# Antibody mutations at the surface of KhpA

The target, the bacterial RNA-binding protein KhpA: MPELVRTIVQALADQPDAVAVTELDRGRMKVIQLKVSSEDLGRVIGRDGRVANAIRALLDAAPGHDRWKLEIVD

The starting antibody Fv: VH: QVQLVQSGAEVQKPGASVKVSCKASGYTFHIYRINWVRQATGQGLEWMGWMNRSGDDTGYAQKFQGRVTLTRNTSISTAYMELTSLRSEDTAVYYCATIYFSDGSYTFAFDYWGQGTLVTVSS VL: DIQLTQSPSSLSASVGDSVTITCRASQGIDYWLAWYQQRPGKVPEVLIYAADRLQSGVPSRFSGSGSGTDFTLTISSLQPEDVATYYCQKLHRRPYTFGQGTRLEIK

A model of the two together, with the target as the first chain:
Amino acid sequence: MPELVRTIVQALADQPDAVAVTELDRGRMKVIQLKVSSEDLGRVIGRDGRVANAIRALLDAAPGHDRWKLEIVD
Amino acid sequence: QVQLVQSGAEVQKPGASVKVSCKASGYTFHIYRINWVRQATGQGLEWMGWMNRSGDDTGYAQKFQGRVTLTRNTSISTAYMELTSLRSEDTAVYYCATIYFSDGSYTFAFDYWGQGTLVTVSS
Amino acid sequence: DIQLTQSPSSLSASVGDSVTITCRASQGIDYWLAWYQQRPGKVPEVLIYAADRLQSGVPSRFSGSGSGTDFTLTISSLQPEDVATYYCQKLHRRPYTFGQGTRLEIK
């Protein structure tokens, strides 16, 4: 799942080389920390959060046993 | 509710520098991106630059590149704008303004503004 | 860099009128446009963000529309307190340029 998020976000970003994805294990869930260039924050979150929520919906639909949470950091 | 309080009015001579402060309260300082905008009397708004949340990246308008420096002191929730080599054309009200950012929200506008700081450059 | 051109530069209208201010970007900026009101002697305040989203606490007589290059701010049922200068701003990429402003007066 982290590599899927990286691929999607790199396609959206003006600075794809600044995209960093870190996986953290928080017990009952895994956290994907997504860092982007500050100029890309609006593109990754989207109007009314639509882009970020679409990514979260993909994570919620992911096959397997893990629960995923997306955290966007600057 | 966010409040931005700027330092007081300044009078400077041509060639000097000015450093304007912008102190944030009401929300955690690190969740806001700070922008600087100026307005000469009777004129429009002019974007000067911005600093990201962490303070490790800045962007400046071409017109100010080399003369403006943006800094921050997170422990006192304060951002600073320094403008050097002042000219009479730099006489303006200088504003700080924010863009809010959270894990699911981005404002897409400058949603909070400081009260403005008049900087007068006179010989 | 992308320029923003507002039209008209000034206008005068009567209480109760519907007025329209336009902002044209020299290149596409998607929905990355905000509208601000600056009343005389006051700091700017956001009215509309993301082209057509009304900021909390702003009266519903204000509305925004458009995408790409052509954007419109509409004030329906103009009120005396709407005397101000109105600015558009792009936030697509730096520089985060403002339009030159539109002064609105009440006759």

The site on KhpA includes a helical stretch from Ser38 to Ile45, a loop from Gly46 to Gly49, a helix bearing Arg50 and Arg56, and a strand from Leu70 to Val73. Asp14 and Asp74 lie in other loops.

Numbering is sequential along each chain. Antibody residues are marked heavy or light, and all others belong to the target. Every structure and outcome here is a model's prediction, plausible but untested by experiment.

## Heavy S105Y

Heavy Ser105, in CDR-H3, only grazes Ile45. What happens with a tyrosine here?

The mutation is expected to reduce affinity. The model cannot place the variant reliably, so the cause is uncertain, though the ring may be too large for this spot.

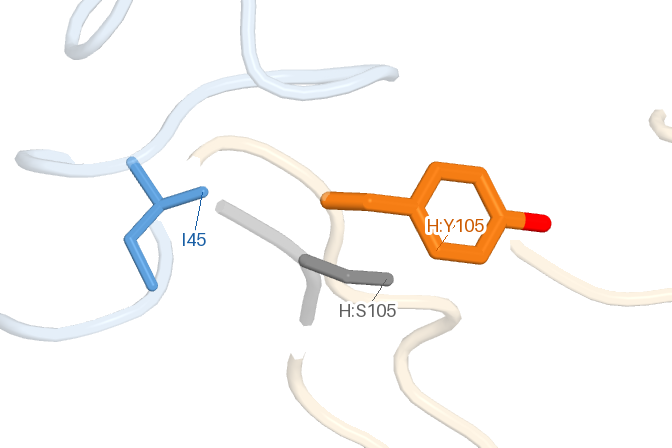
Heavy S105Y near Ile45, with the old side chain gray, the new one orange and target residues blue. Each close-up shows one of several predicted models, with close polar atoms joined by dashes; the discussion ignores those that don't recur across predictions.

## Heavy Y106D + light D52L

Heavy Tyr106, in CDR-H3, rests against Leu41, Gly42 and Ile45. Light Asp52, in CDR-L2, forms a salt bridge with Arg47. How do aspartate and leucine fare in their places?

Computed binding goes down, and no dependable pose emerges. Either mutation could be responsible: one brings charge to a nonpolar patch, and the other removes an arginine's partner.

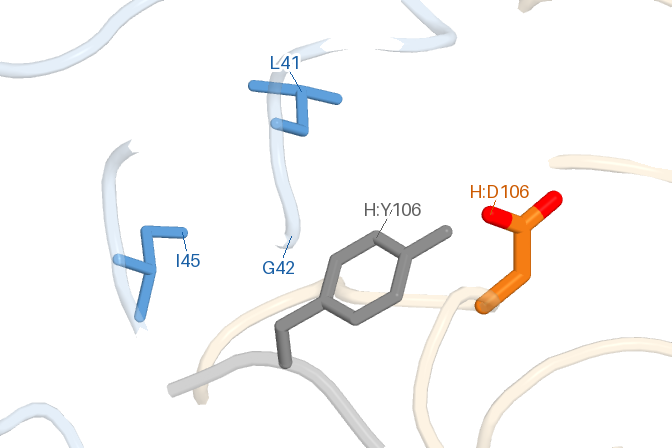
Heavy Y106D by Leu41, Gly42 and Ile45, laid onto the earlier pose.

## Heavy N52D + F108L

Heavy Asn52, in CDR-H2, brushes Ser38 and Asp74, while heavy Phe108, in CDR-H3, covers Gly42, Gly46 and Arg47. What follows from an acid at the first and leucine at the second?

Predicted affinity falls, with the pose unresolved. The acid might repel Asp74, or leucine might cover the glycines less well than a flat ring.

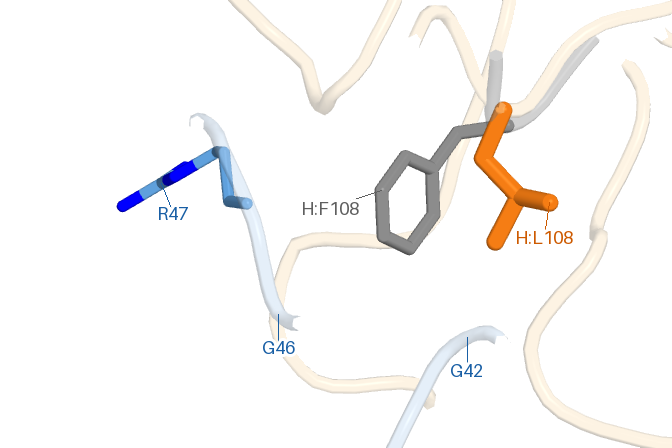
Heavy F108L by Gly42, Gly46 and Arg47, laid onto the earlier pose.

## Heavy R33N + N52H

Heavy Arg33, in CDR-H1, lies against Ser38 and hydrogen-bonds to its backbone. Heavy Asn52 sits lightly by Ser38 and Asp74. What do asparagine and histidine do here?

The pair is expected to reduce affinity. Without a trustworthy pose, contacts cannot show which mutation matters.

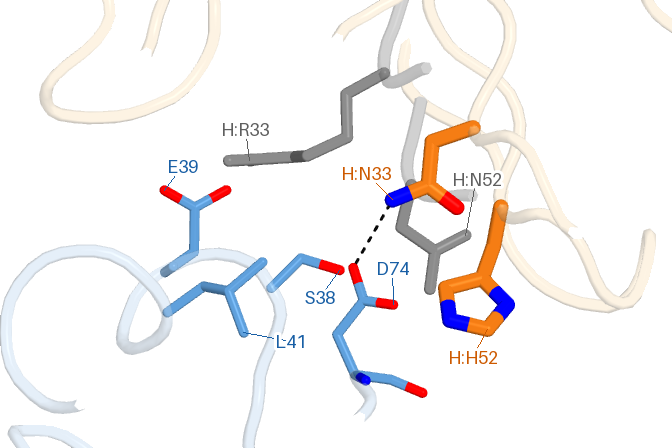
Heavy R33N + N52H near Ser38, Glu39, Leu41 and Asp74.

## Heavy Y106L + light Y31E

Heavy Tyr106 covers Leu41, Gly42 and Ile45. Light Tyr31, in CDR-L1, leans on Arg47 and hydrogen-bonds to its backbone. Can leucine and glutamate take over these jobs?

Computed binding goes down, and the antibody's placement is uncertain. Glutamate could in principle pair with Arg47, but losing either aromatic ring may cost more.

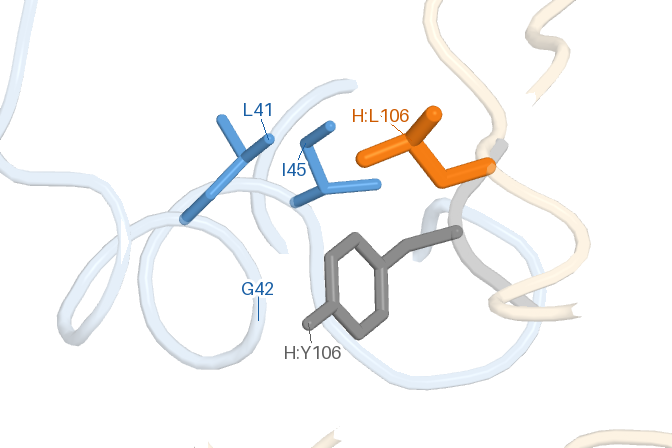
Heavy Y106L beside Leu41, Gly42 and Ile45.

## Heavy F101L + G104R

In CDR-H3, heavy Phe101 contacts Leu41, Ile45, Ile72 and Asp74, while heavy Gly104 skims Ile45, Gly49 and Arg56. What comes of shrinking one and enlarging the other?

Predicted affinity holds about level, so neither mutation is kept. Heavy Leu101 retains only Ile45, and heavy Arg104 brushes Gly49, Asn53 and Arg56. Both may matter little, or their effects may cancel.

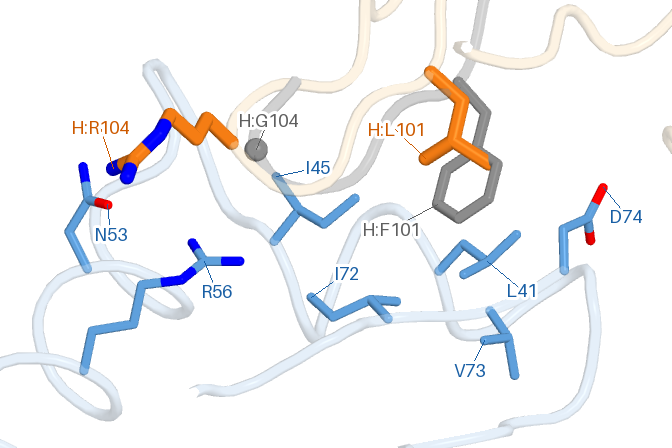
Heavy F101L + G104R with target residues including Leu41, Ile45, Arg56 and Ile72.

## Heavy Y106L + light R93S

Heavy Tyr106 lies on Leu41, Gly42 and Ile45. Light Arg93, in CDR-L3, pairs with Asp14 but is also near the positive Arg43. How does the design respond to leucine and serine?

This variant is expected to reduce affinity, and its pose is unreliable. Heavy Y106L recurs in a losing pair, which casts suspicion on it, but giving up the Asp14 salt bridge could also explain the result.

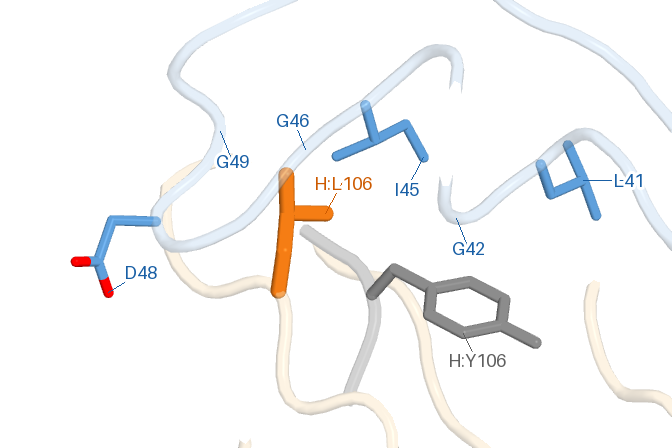
Heavy Y106L near Leu41, Gly42, Ile45 and Gly46, laid onto the earlier pose.

## Light Y31I + W32Q

In CDR-L1, light Tyr31 holds Arg47, and light Trp32 lies against Gly42 and Arg43. What happens when isoleucine and glutamine replace the rings?

Computed binding goes down, with no clear pose. Isoleucine cannot make a side-chain hydrogen bond and glutamine offers less flat surface, so either may contribute.

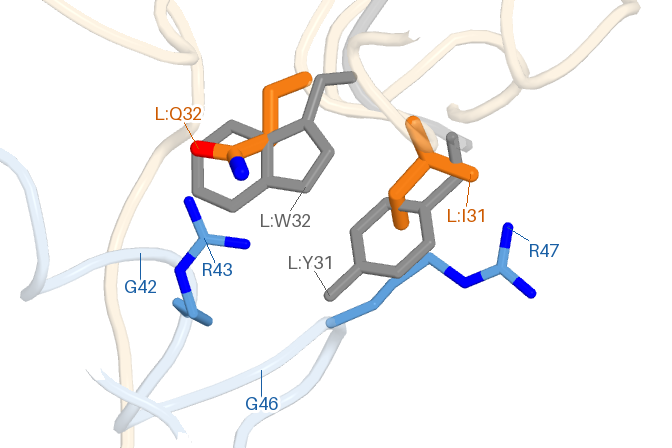
Light Y31I + W32Q beside Gly42, Arg43, Gly46 and Arg47.

## Heavy G104R + light W32F

Heavy Gly104 has only faint contact with Ile45, Gly49 and Arg56, and light Trp32 covers Gly42 and Arg43. What do an arginine and a smaller ring bring?

The pair is expected to enhance affinity greatly, and this becomes the best design so far. Light Phe32 keeps both contacts, heavy Arg104 sits near the like-charged Arg56, and heavy Arg53 lets go of Asp74. These contacts do not explain the gain. Phenylalanine may fit more neatly, but neither mutation is tested alone.

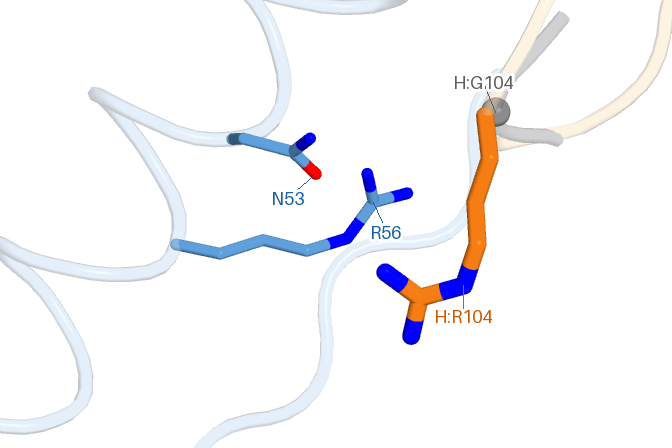
Heavy G104R near Asn53 and Arg56.

## Heavy F108S

Heavy Phe108 spans Gly42, Gly46 and Arg47. What does a small, polar serine do here?

Predicted affinity drops. Serine makes no lasting target contact, and heavy Asp103 loses its hydrogen bond to the Ile72 backbone. Salt bridges form to Asp74 and Arg56 but do not compensate. Glycines leave the target's backbone exposed, and a broad ring probably covers it best.

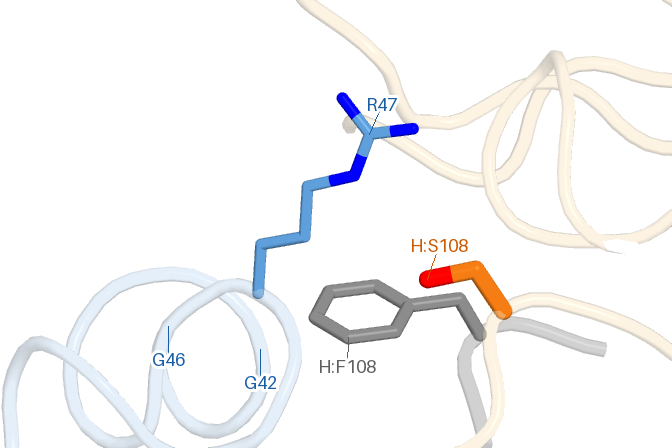
Heavy F108S beside Gly42, Gly46 and Arg47.

## Heavy F29D + light F32R

Heavy Phe29, in CDR-H1, has no consistent target contact, while light Phe32 meets Gly42 and Arg43. What is the effect of charging both positions?

Computed binding goes down. Light Arg32 trades its packing for a place near Arg43, and heavy Phe108 loses Arg47. Repulsion is a plausible cause, although heavy Asp29, still clear of the target, could unsettle its own loop.

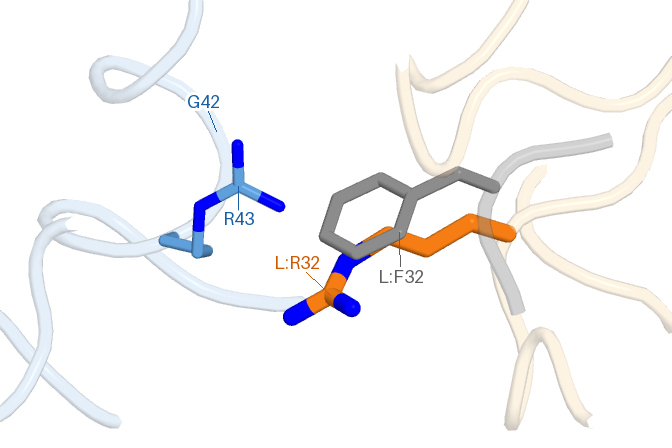
Light F32R beside Gly42 and Arg43.

## Heavy F101W + S105G

In the best design so far, heavy Phe101 touches Leu41 and Asp74, and heavy Ser105 grazes Ile45. How do tryptophan and glycine compare?

The model expects about the same affinity, and the pair is set aside. Tryptophan also reaches Ile45, Ile72 and Val73, while glycine still grazes Ile45. Extra contact here apparently adds little, unless the glycine's flexibility offsets it.

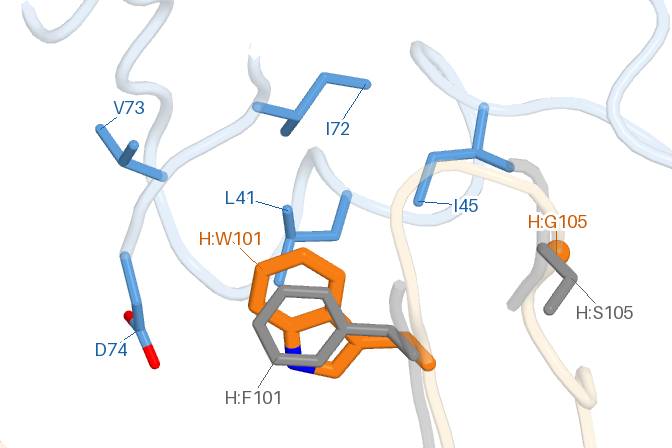
Heavy F101W + S105G with Leu41, Ile45, Ile72, Val73 and Asp74.

## Heavy R33L

Heavy Arg33 now makes only glancing contact with Ser38, Leu41 and Asp74. What does leucine change?

It is expected to enhance affinity and joins the best design so far. Leucine touches the same residues just as lightly, but heavy Arg53 gains a salt bridge and a backbone hydrogen bond with Asp74, and heavy Phe101 reaches Ile72. A compact nonpolar side chain may let these neighbors settle.

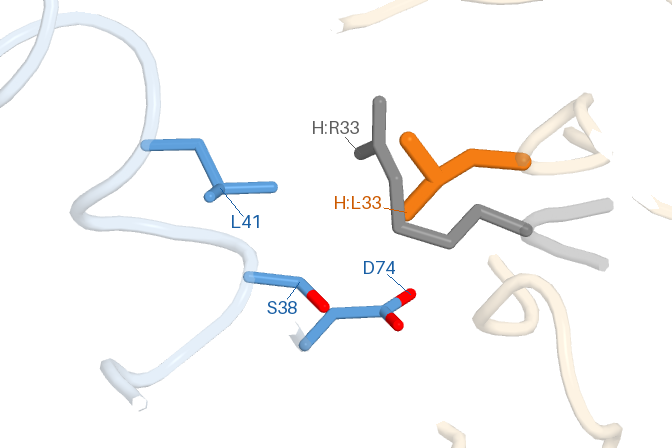
Heavy R33L near Ser38, Leu41 and Asp74.

## Light D52W

Light Asp52 forms a salt bridge with Arg47. Can a tryptophan ring stand in for the charge?

Computed binding goes down sharply. Tryptophan lies against Arg47, but the salt bridge is gone, as is heavy Arg53's backbone hydrogen bond to Asp74. Together with the earlier pair containing light D52L, this suggests that Arg47 needs an acidic partner.

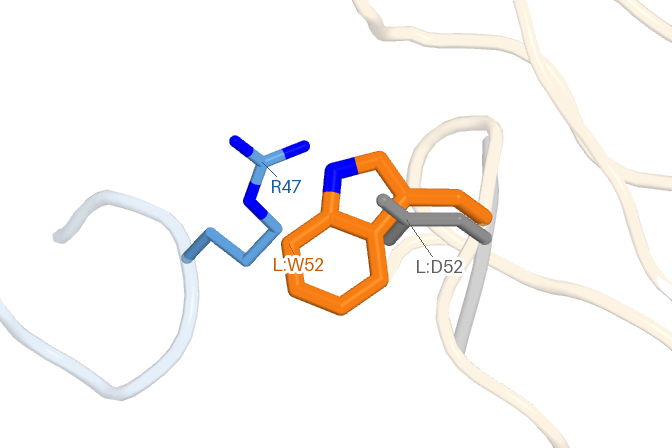
Light D52W beside Arg47.

## Light Y31L

Light Tyr31 both rests on Arg47 and hydrogen-bonds to its backbone. How does leucine fare?

A large loss of affinity is predicted. Leucine keeps the packing but not the hydrogen bond. Heavy Phe101 also leaves Ile72 and Val73, and new polar contacts with Ser38 and Arg56 do not make up the difference. Tyrosine's combination of ring and hydroxyl probably matters, consistent with the glutamate and isoleucine trials.

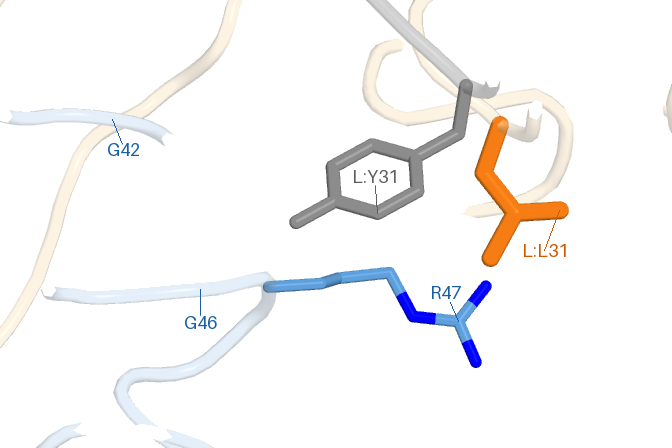
Light Y31L near Gly42, Gly46 and Arg47.

## Heavy F101A

Heavy Phe101 now contacts Leu41, Ile45, Ile72, Val73 and Asp74. What happens when it is cut back to alanine?

Computed binding is essentially unchanged, and phenylalanine stays. Alanine only brushes Leu41, but heavy Tyr32 gains contact with Ser38 and Leu41, and heavy Asp57 hydrogen-bonds to Ser38. Neighbors may compensate. With the leucine and tryptophan trials, this points to a tolerant position despite its broad contact.

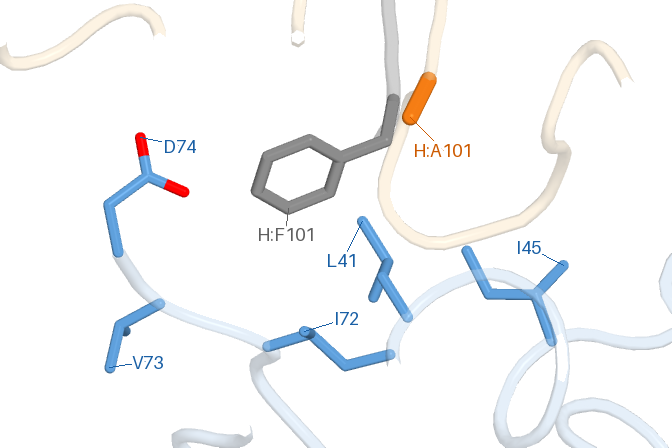
Heavy F101A with Leu41, Ile45, Ile72, Val73 and Asp74.

## Heavy Y106Q + light R53L

Heavy Tyr106 covers Leu41, Gly42 and Ile45. Light Arg53, in CDR-L2, pairs with Asp48 while lying near the positive Arg47 and Arg50. What do glutamine and leucine do?

They are expected to reduce affinity greatly. The antibody shifts, glutamine meets Ile45 and Gly49, and leucine touches Asp48 without a salt bridge. Heavy Arg53 also loses its salt bridge to Asp74. Every variant lacking heavy Tyr106 fares worse, suggesting that its ring anchors the pose, though each carries a second mutation.

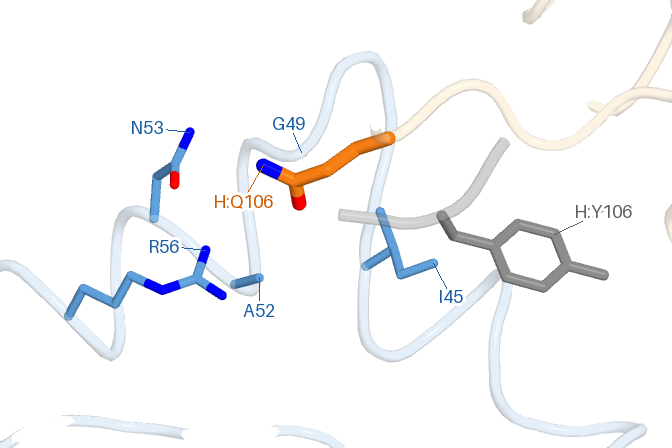
Heavy Y106Q near Ile45, Gly49 and Arg56, with the old binder laid onto the new pose.

## What KhpA wants from a binder

The best design overall carries heavy R33L + G104R and light W32F: VH: QVQLVQSGAEVQKPGASVKVSCKASGYTFHIYLINWVRQATGQGLEWMGWMNRSGDDTGYAQKFQGRVTLTRNTSISTAYMELTSLRSEDTAVYYCATIYFSDRSYTFAFDYWGQGTLVTVSS VL: DIQLTQSPSSLSASVGDSVTITCRASQGIDYFLAWYQQRPGKVPEVLIYAADRLQSGVPSRFSGSGSGTDFTLTISSLQPEDVATYYCQKLHRRPYTFGQGTRLEIK

Its predicted binding is far better than that of the starting design, with moderate confidence in the modelled interface.

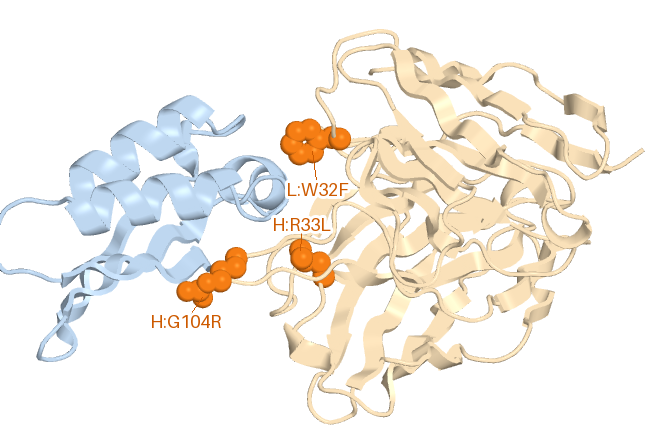
The final complex, with the target pale blue, the binder pale orange and side chains that differ from the start as orange spheres.

The predictions favor aromatic cover for the surface from Leu41 to Arg47: phenylalanine at heavy 108 and, on evidence from paired mutations, tyrosine at heavy 106 and phenylalanine at light 32. The clearest preferences surround Arg47, with light Tyr31 hydrogen-bonding to its backbone and light Asp52 pairing with its charge.

Around this core, the model retains salt bridges from heavy Arg53 to Asp74, light Arg53 to Asp48, light Arg93 to Asp14 and light Arg94 to Glu39, none tested alone. It prefers leucine to arginine at heavy 33 and accepts a range of nonpolar sizes at heavy 101. Heavy Arg104 is accommodated, but its own contribution is unknown.

The predictions argue against tyrosine at heavy 105, a small polar residue at heavy 108 and, more tentatively, a positive charge at light 32. Above all, they disfavor replacing the polar partners of Arg47 with side chains that offer only packing.